# Substitutions in a nanobody against a melon retrotransposon protein

Target, a retrotransposon protein from Cucumis melo var. makuwa (possibly a single domain): MKLKGKMDETEPMTETNGTVTDRSKYKKLEMPMFLGENPESWVYRAEHFFEINNLPESEKVKVAVVSFGQDEVDWYRWSHNRKKVESWEDLKSRMFEFFQTRDKRV

Starting nanobody binder, numbered sequentially along the chain: QVQLQESGGGLVQAGGSLRLSCAASGYSLSRLFMGWYRQAPGKEREFVAAITRRGRPGYADSVKGRFTISRDNAKNTVYLQMNSLKPEDTAVYYCAADPGTDDGTLYWGQGTQVTVSS

Computed backbone of the complex, before any changes:
């Protein structure tokens, strides 16, 4: 699995001119973009991201949707407006239903 | 406001086909997220199929491989081709569109009846 969370640079903690440069804020992993392809693979990576960041259940849907591409956000709005997405499991189920059929051929 | 009109419903024998149409006046459908829901008596409306603004289709598991959603920009119309129809597909079919407003309101047509006899 390749995580898109690499920092621009890896730097040691240094103190320059009486200031300490704290590079720990650059360790944050990036959530992979969901562009409608291979939803099972994307969900695997997203759940890994959630685990690494200790993301509480109440935040998983919000964080996932931030990482959706344009069509996928539009789909989320459409799906959510018809019936509120109540949980991460609910969101996953709807994603597999809508996007998984693309795997057979475009 | 988007006004949607469904057509193409009717009575058909199991195994048969129908093509539903959803046309709009006052708005171009080419840039709307659009879809179809259906509602059988005594049941909640359920998702059937949708097409994204960029033309990507998606389907409910119960209709995959049998139904095809498409868009014809020249006719400002979205279609649902329904093949291999089953009695359980009997429902009122509704077209819905997301105009992309901040409040997320969907616009619905009045529905067209599809009845599949055994």
């Amino acid at each position: 699995m390749k995580l898109k969370g690499k920092m621009d640079e890896t730097e040691p903690m240094t103190e320059t001119n009486g200031t300490v440069t704290d590079r720990s804020k650059y360790k944050k992993l990036e959530m992979p973009m969901f562009l409608g392809e291979n939803p099972e693979s994307w969900v695997y990576r997203a759940e890994h991201f959630f685990e690494i960041n200790n993301l509480p259940e109440s935040e998983k849907v919000k964080v996932a949707v931030v990482s959706f591409g344009q069509d996928e956000v539009d789909w989320y709005r459409w799906s959510h407006n018809r019936k509120k997405v109540e949980s991460w499991e609910d969101l996953k189920s709807r994603m597999f239903e809508f996007f998984q059929t693309r795997d057979k051929r475009v | 406001q988007v006004q949607l009109q469904e057509s193409g419903g009717g009575l058909v024998q199991a195994g048969g086909s129908l093509r539903l149409s959803c046309a709009a006046s006052g708005y171009s459908l080419s840039r709307l997220f659009m879809g179809w829901y259906r509602q059988a008596p005594g049941k909640e409306r359920e998702f059937v199929a949708a097409i994204t603004r960029r033309g990507r289709p998606g389907y409910a598991d119960s209709v995959k491989g049998r139904f095809t959603i498409s868009r014809d920009n020249a006719k400002n119309t979205v279609y649902l081709q329904m093949n291999s129809l089953k009695p359980e597909d009997t429902a009122v079919y509704y077209c819905a569109a997301d105009p992309g407003t901040d409040d997320g309101t969907l616009y619905w047509g009045q529905g067209t009846q599809v009845t599949v006899s055994s």

All structures and binding outcomes here were computed rather than measured.

## 1. Binder position 52

With T to R at position 52, predicted affinity declined sharply relative to the parent sequence. T52, in CDR2, had hydrogen-bonded to target D71 and rested against D71 and F98. The variant could not be docked reliably, suggesting that arginine was too long for this site despite its favorable charge.

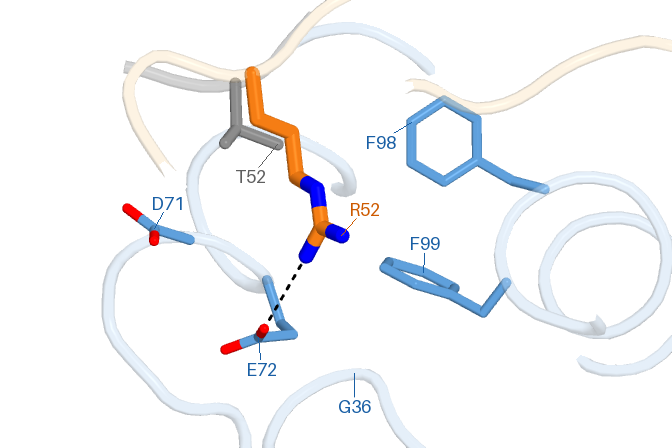
T to R at position 52 near target D71 and F98, with the old side chain gray, the new one orange and target residues blue. These views use one predicted model apiece and draw its polar contacts as dashes; a bond that most other predictions lack is treated as absent in the text.

## 2. Binder position 54

When R to Y at position 54 was introduced, modelled binding dropped steeply. R54, in CDR2, had lain against target D71, and the variant's placement was uncertain. A neutral ring may have suited that acidic neighbor less well than a flexible, positive side chain.

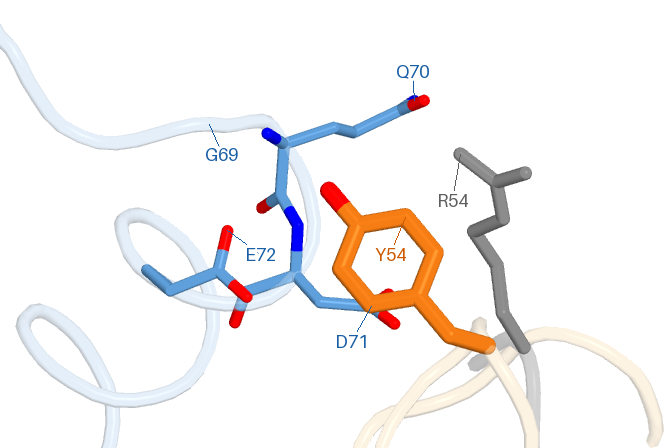
R to Y at position 54, laid onto the parent's pose near target Q70 and D71.

## 3. Binder positions 54 and 58

For R to H at position 54 with G to E at position 58, the prediction was much weaker binding. In CDR2, R54 had contacted target D71, while G58 only grazed target F98. No dependable complex emerged. Either the lost positive charge or an acid beside the aromatic ring could have been responsible.

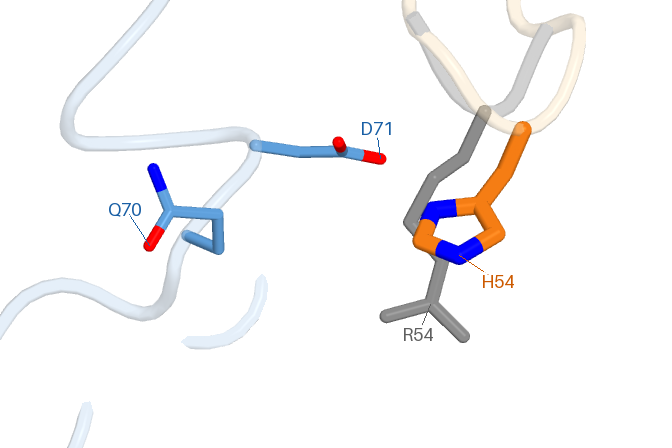
R to H at position 54 near target Q70 and D71.

## 4. Binder positions 54 and 59

The variant with R to D at position 54 and Y to E at position 59, both in CDR2, was predicted to bind worse and was dropped. D54 still met target D71, but now set like charges together, a plausible penalty. E59 kept Y59's faint contact with target E97 but not that with F98. Binder T52 stopped packing against D71, while binder F47 reached E97. The contacts did not explain why this loss was milder than the earlier ones at position 54.

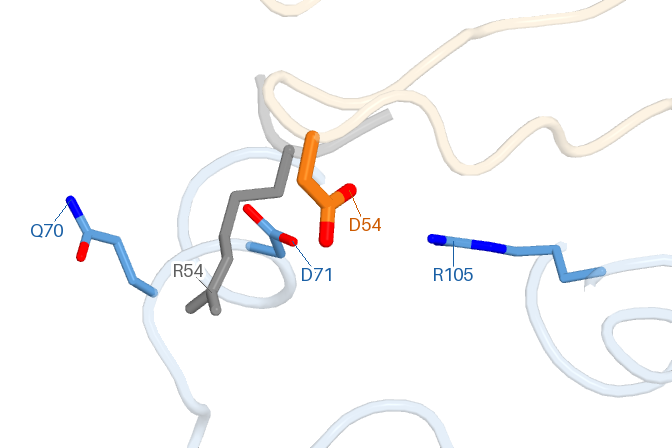
R to D at position 54 near target Q70, D71 and R105.

## 5. Binder positions 50 and 104

After A to W at position 50 and G to Q at position 104, computed affinity fell far below that of the parent sequence. A50, in CDR2, had touched target W78 and F98, and the G104 backbone, in CDR3, had hydrogen-bonded to target N81. The variant lacked a trustworthy binding mode. Tryptophan may have overfilled its site, or losing glycine may have strained the loop.

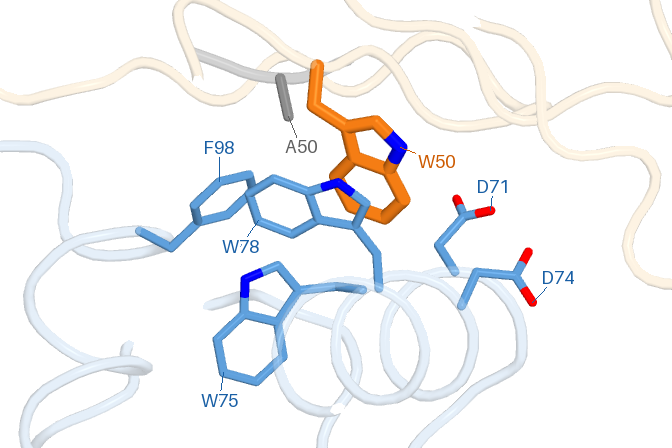
A to W at position 50 near target W75, W78 and F98.

## 6. Binder positions 53 and 101

Making R to H at position 53 and T to Q at position 101 greatly reduced predicted binding. R53, in CDR2, had formed a salt bridge with target D74, and the T101 backbone, in CDR3, had bonded to target R77. The variant's position was unresolved. Shorter, mostly neutral histidine would be a poor salt-bridge partner, although its effect was not isolated.

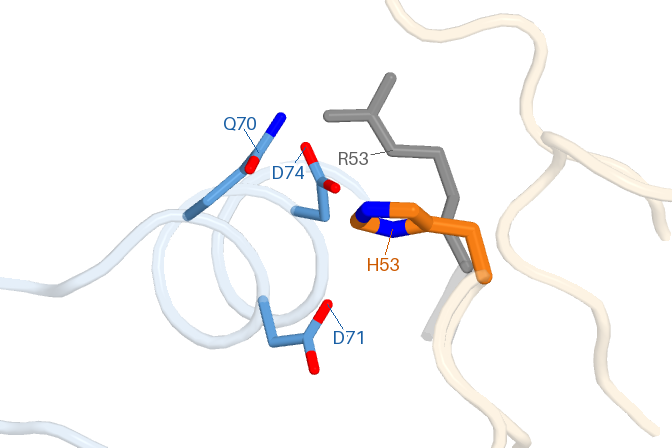
R to H at position 53, laid onto the parent's pose near target D71 and D74.

## 7. Binder positions 52 and 56

For T to S at position 52 with R to G at position 56, the computed verdict was much worse binding. In CDR2, R56 had hydrogen-bonded to the backbone of target L35 and G36 and formed a salt bridge with target E37. Glycine removed that side chain, while serine removed the methyl group of T52 near target D71 and F98. No credible complex formed, perhaps because too little contact surface remained.

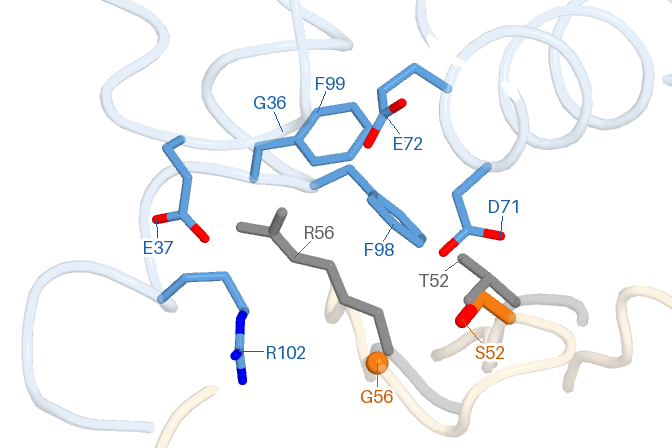
T to S at position 52 and R to G at position 56, laid onto the parent's pose near target G36, E37, D71 and F98.

## 8. Binder positions 28 and 105

The variant with S to T at position 28 and T to I at position 105 was predicted to bind better and became the parent sequence. Neither position, in CDR1 and CDR3 respectively, contacted the target consistently before or after. Elsewhere, binder D98 gained contact with target W78 and binder L106 with target R82, while binder T52 lost target F98. An indirect effect on loop shape was possible, but the contacts gave no direct explanation.

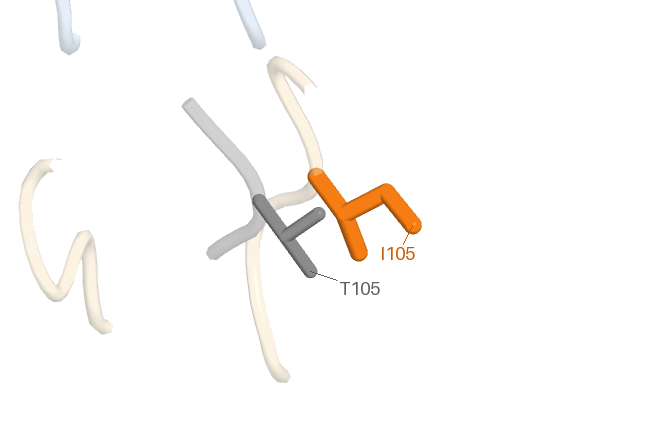
T to I at position 105, with no target residue close enough to be drawn.

## 9. Binder positions 33 and 54

With F to W at position 33 and R to Y at position 54, modelled affinity declined sharply. F33, in CDR1, had nestled against target D74, W75, W78 and F98, and R54 against target D71. The variant could not be placed with confidence. Y54 had already been damaging alone, so this step said little about tryptophan at position 33.

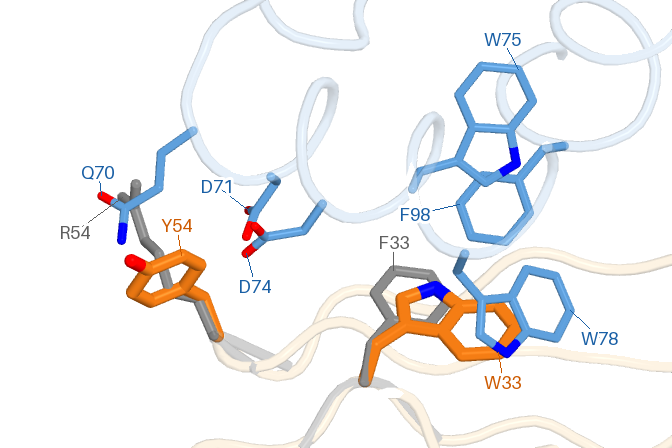
F to W at position 33 and R to Y at position 54, laid onto the parent's pose near target D71, D74, W75, W78 and F98.

## 10. Binder positions 35 and 98

When G to Q at position 35 was combined with D to E at position 98, predicted binding fell steeply. In CDR1, Q35 replaced a marginal contact with target W78 by packing and a hydrogen bond. In CDR3, however, D98 had rested on W78 and hydrogen-bonded to target N81, whereas E98 only brushed these residues and target R77. Binder Y37 also lost W78, and binder R45 and D61 lost backbone hydrogen bonds to target R82 and E97. The longer side chains may have displaced the surrounding interface.

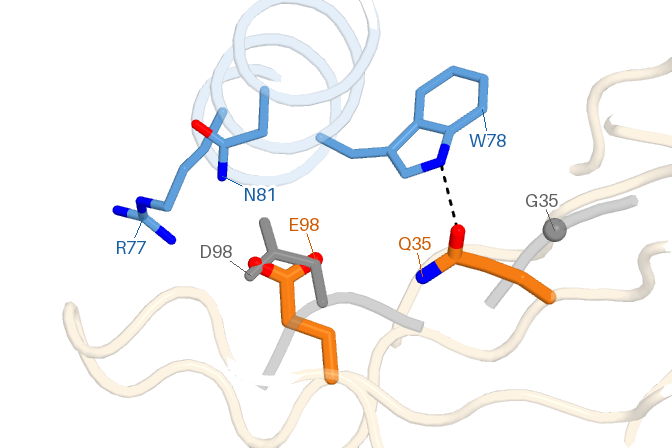
G to Q at position 35 and D to E at position 98 near target R77, W78 and N81.

## 11. Binder positions 58 and 106

For G to K at position 58 with L to E at position 106, the prediction was far weaker binding. G58 had skimmed target F98, and L106, in CDR3, had leaned on target N81 and R82. Although glutamate could in principle pair with R82, no reliable complex resulted. Lost leucine packing or, as was possible in step 3, crowding at position 58 could account for this.

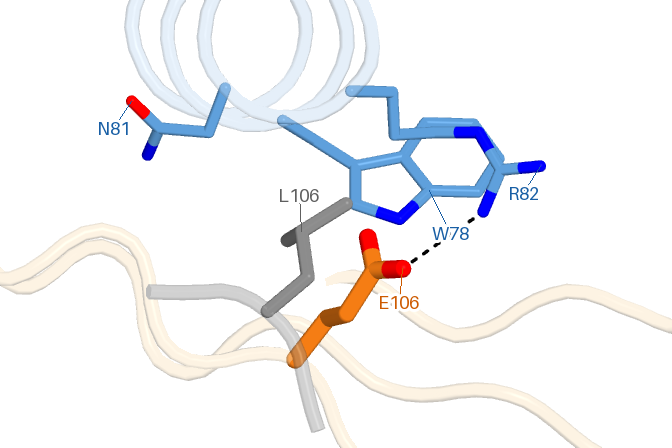
L to E at position 106 near target W78, N81 and R82.

## 12. Binder positions 33 and 98

The variant with F to H at position 33 and D to Y at position 98 was predicted to bind much worse and was discarded. Its docking was uncertain. Histidine offered a smaller, more polar ring where F33 had met target W75, W78 and F98. Tyrosine added bulk where binder D98 had hydrogen-bonded to target N81. Either could have disturbed the fit.

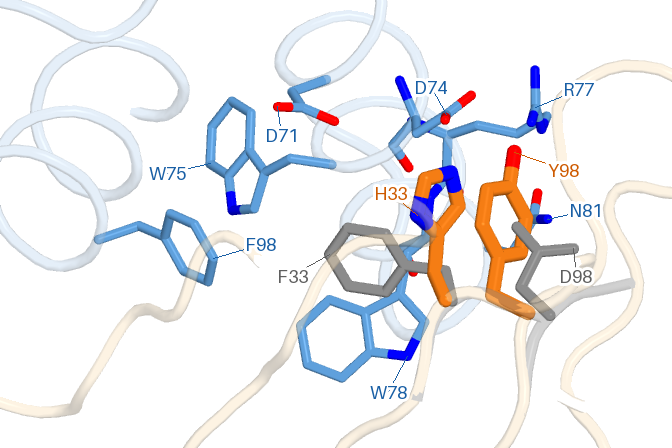
F to H at position 33 and D to Y at position 98, laid onto the parent's pose near target W75, W78, N81 and F98.

## 13. Binder positions 56 and 100

With R to V at position 56 and G to L at position 100, computed affinity improved, and both substitutions were carried forward. R56 had contacted target G36 and F99, whereas V56 settled against target D71. In CDR3, G100 had scarcely reached target R77, but L100 packed against target D74, R77 and W78 and made a backbone hydrogen bond to R77.

Binder Y37 and R54 gained hydrogen bonds to target W78 and Q70 respectively, and binder D98 gained a salt bridge with target R82. Binder Y37 and R45 lost their contacts with R82, and binder L106 lost target N81. Added nonpolar packing plausibly helped, although neither substitution was tested alone. Arginine at position 56 was evidently dispensable in this combination.

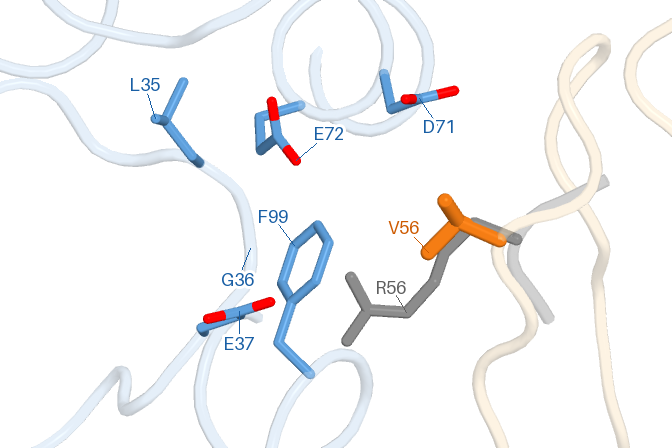
R to V at position 56 near target G36, E37, D71 and F99.

## 14. Binder position 50

Introducing A to Y at position 50 raised predicted binding, and the variant became the parent sequence. Y50 kept alanine's contacts with target W78 and F98 and added target W75, probably filling this aromatic patch more completely. Binder D61 gained a salt bridge with target R102, and the binder T101 backbone bonded to target N81. Binder D61 and K64 lost hydrogen bonds to target E97 and Q100 respectively, and binder D98 lost contact with W78. Bulk was therefore tolerated here, although tryptophan had fared poorly alongside another substitution in step 5.

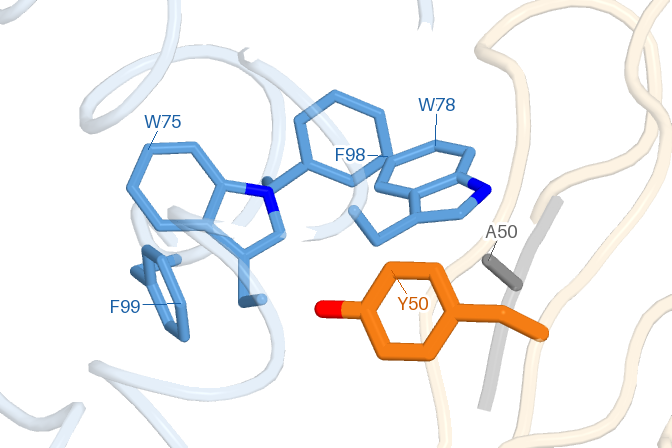
A to Y at position 50 near target W75, W78 and F98.

## 15. Binder positions 50 and 98

For Y to N at position 50 with D to E at position 98, the modelled result was much worse binding, without a well-defined complex. Asparagine removed the ring that had met target W75, W78 and F98. Glutamate kept the charge of binder D98 but may have altered the geometry of its salt bridge with target R82.

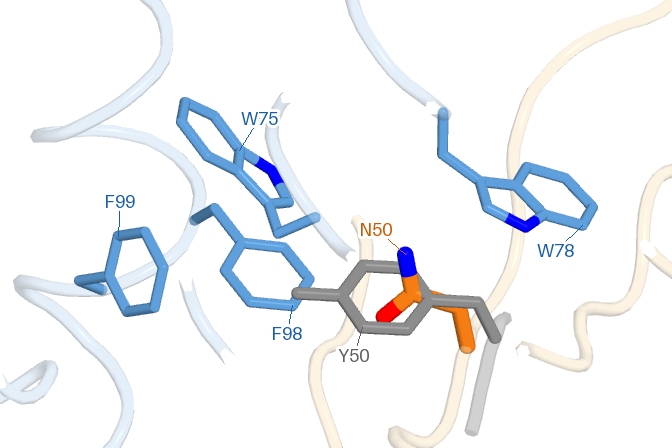
Y to N at position 50 near target W75, W78 and F98.

## 16. Binder positions 50 and 98

The variant with Y to F at position 50 and D to S at position 98 was predicted to bind far worse and was set aside. It could not be positioned reliably. Phenylalanine retained a ring for target W75, W78 and F98, whereas serine could not form the salt bridge with target R82. This made position 98 the likelier cause, although a role for the tyrosine hydroxyl was not excluded.

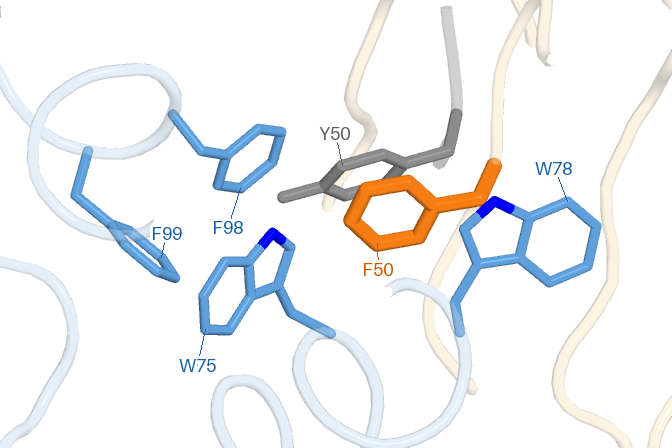
Y to F at position 50 near target W75, W78 and F98.

## Final design and target preferences

The best design came from step 14 and carried T28, Y50, V56, L100 and I105. It had a confidently modelled interface and was predicted to bind far better than the starting nanobody.

Final sequence: QVQLQESGGGLVQAGGSLRLSCAASGYTLSRLFMGWYRQAPGKEREFVAYITRRGVPGYADSVKGRFTISRDNAKNTVYLQMNSLKPEDTAVYYCAADPLTDDGILYWGQGTQVTVSS

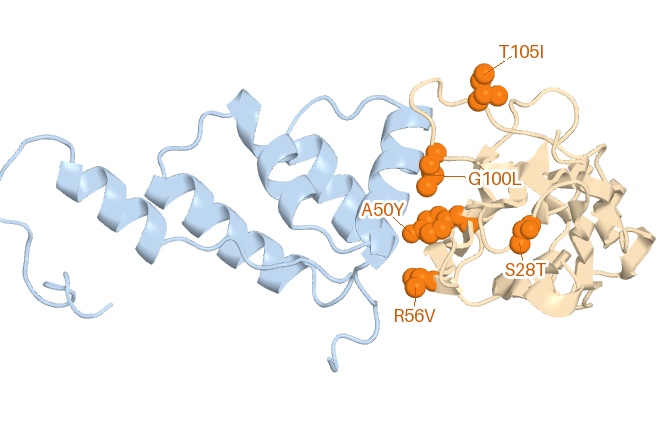
The final complex, with the target pale blue, the binder pale orange and side chains that differ from the start as orange spheres.

The predictions favored covering the target's helical aromatic patch, W75, W78 and F98, with binder rings F33, F47 and Y50, supported by L100 and a hydrogen bond from Y37. Only the benefit of Y50 was isolated. At the acidic edge, they favored small, polar binder T52 against target D71, with binder R53 and R54 forming salt bridges to target D74 and D71 and nonpolar V56 alongside. Binder D98 and D61 supplied acids for target R82 and R102, while the CDR3 backbone bonded to target R77, N81 and R82.

The predictions disfavored arginine at binder position 52 and tyrosine at 54, each harmful alone. Every variant that replaced binder F33, R53, R54, G58 or D98 also fared worse, as did those with glutamine at 35 or glutamate at 106. Most of these carried a second substitution, so the evidence for leaving each position unchanged was only suggestive.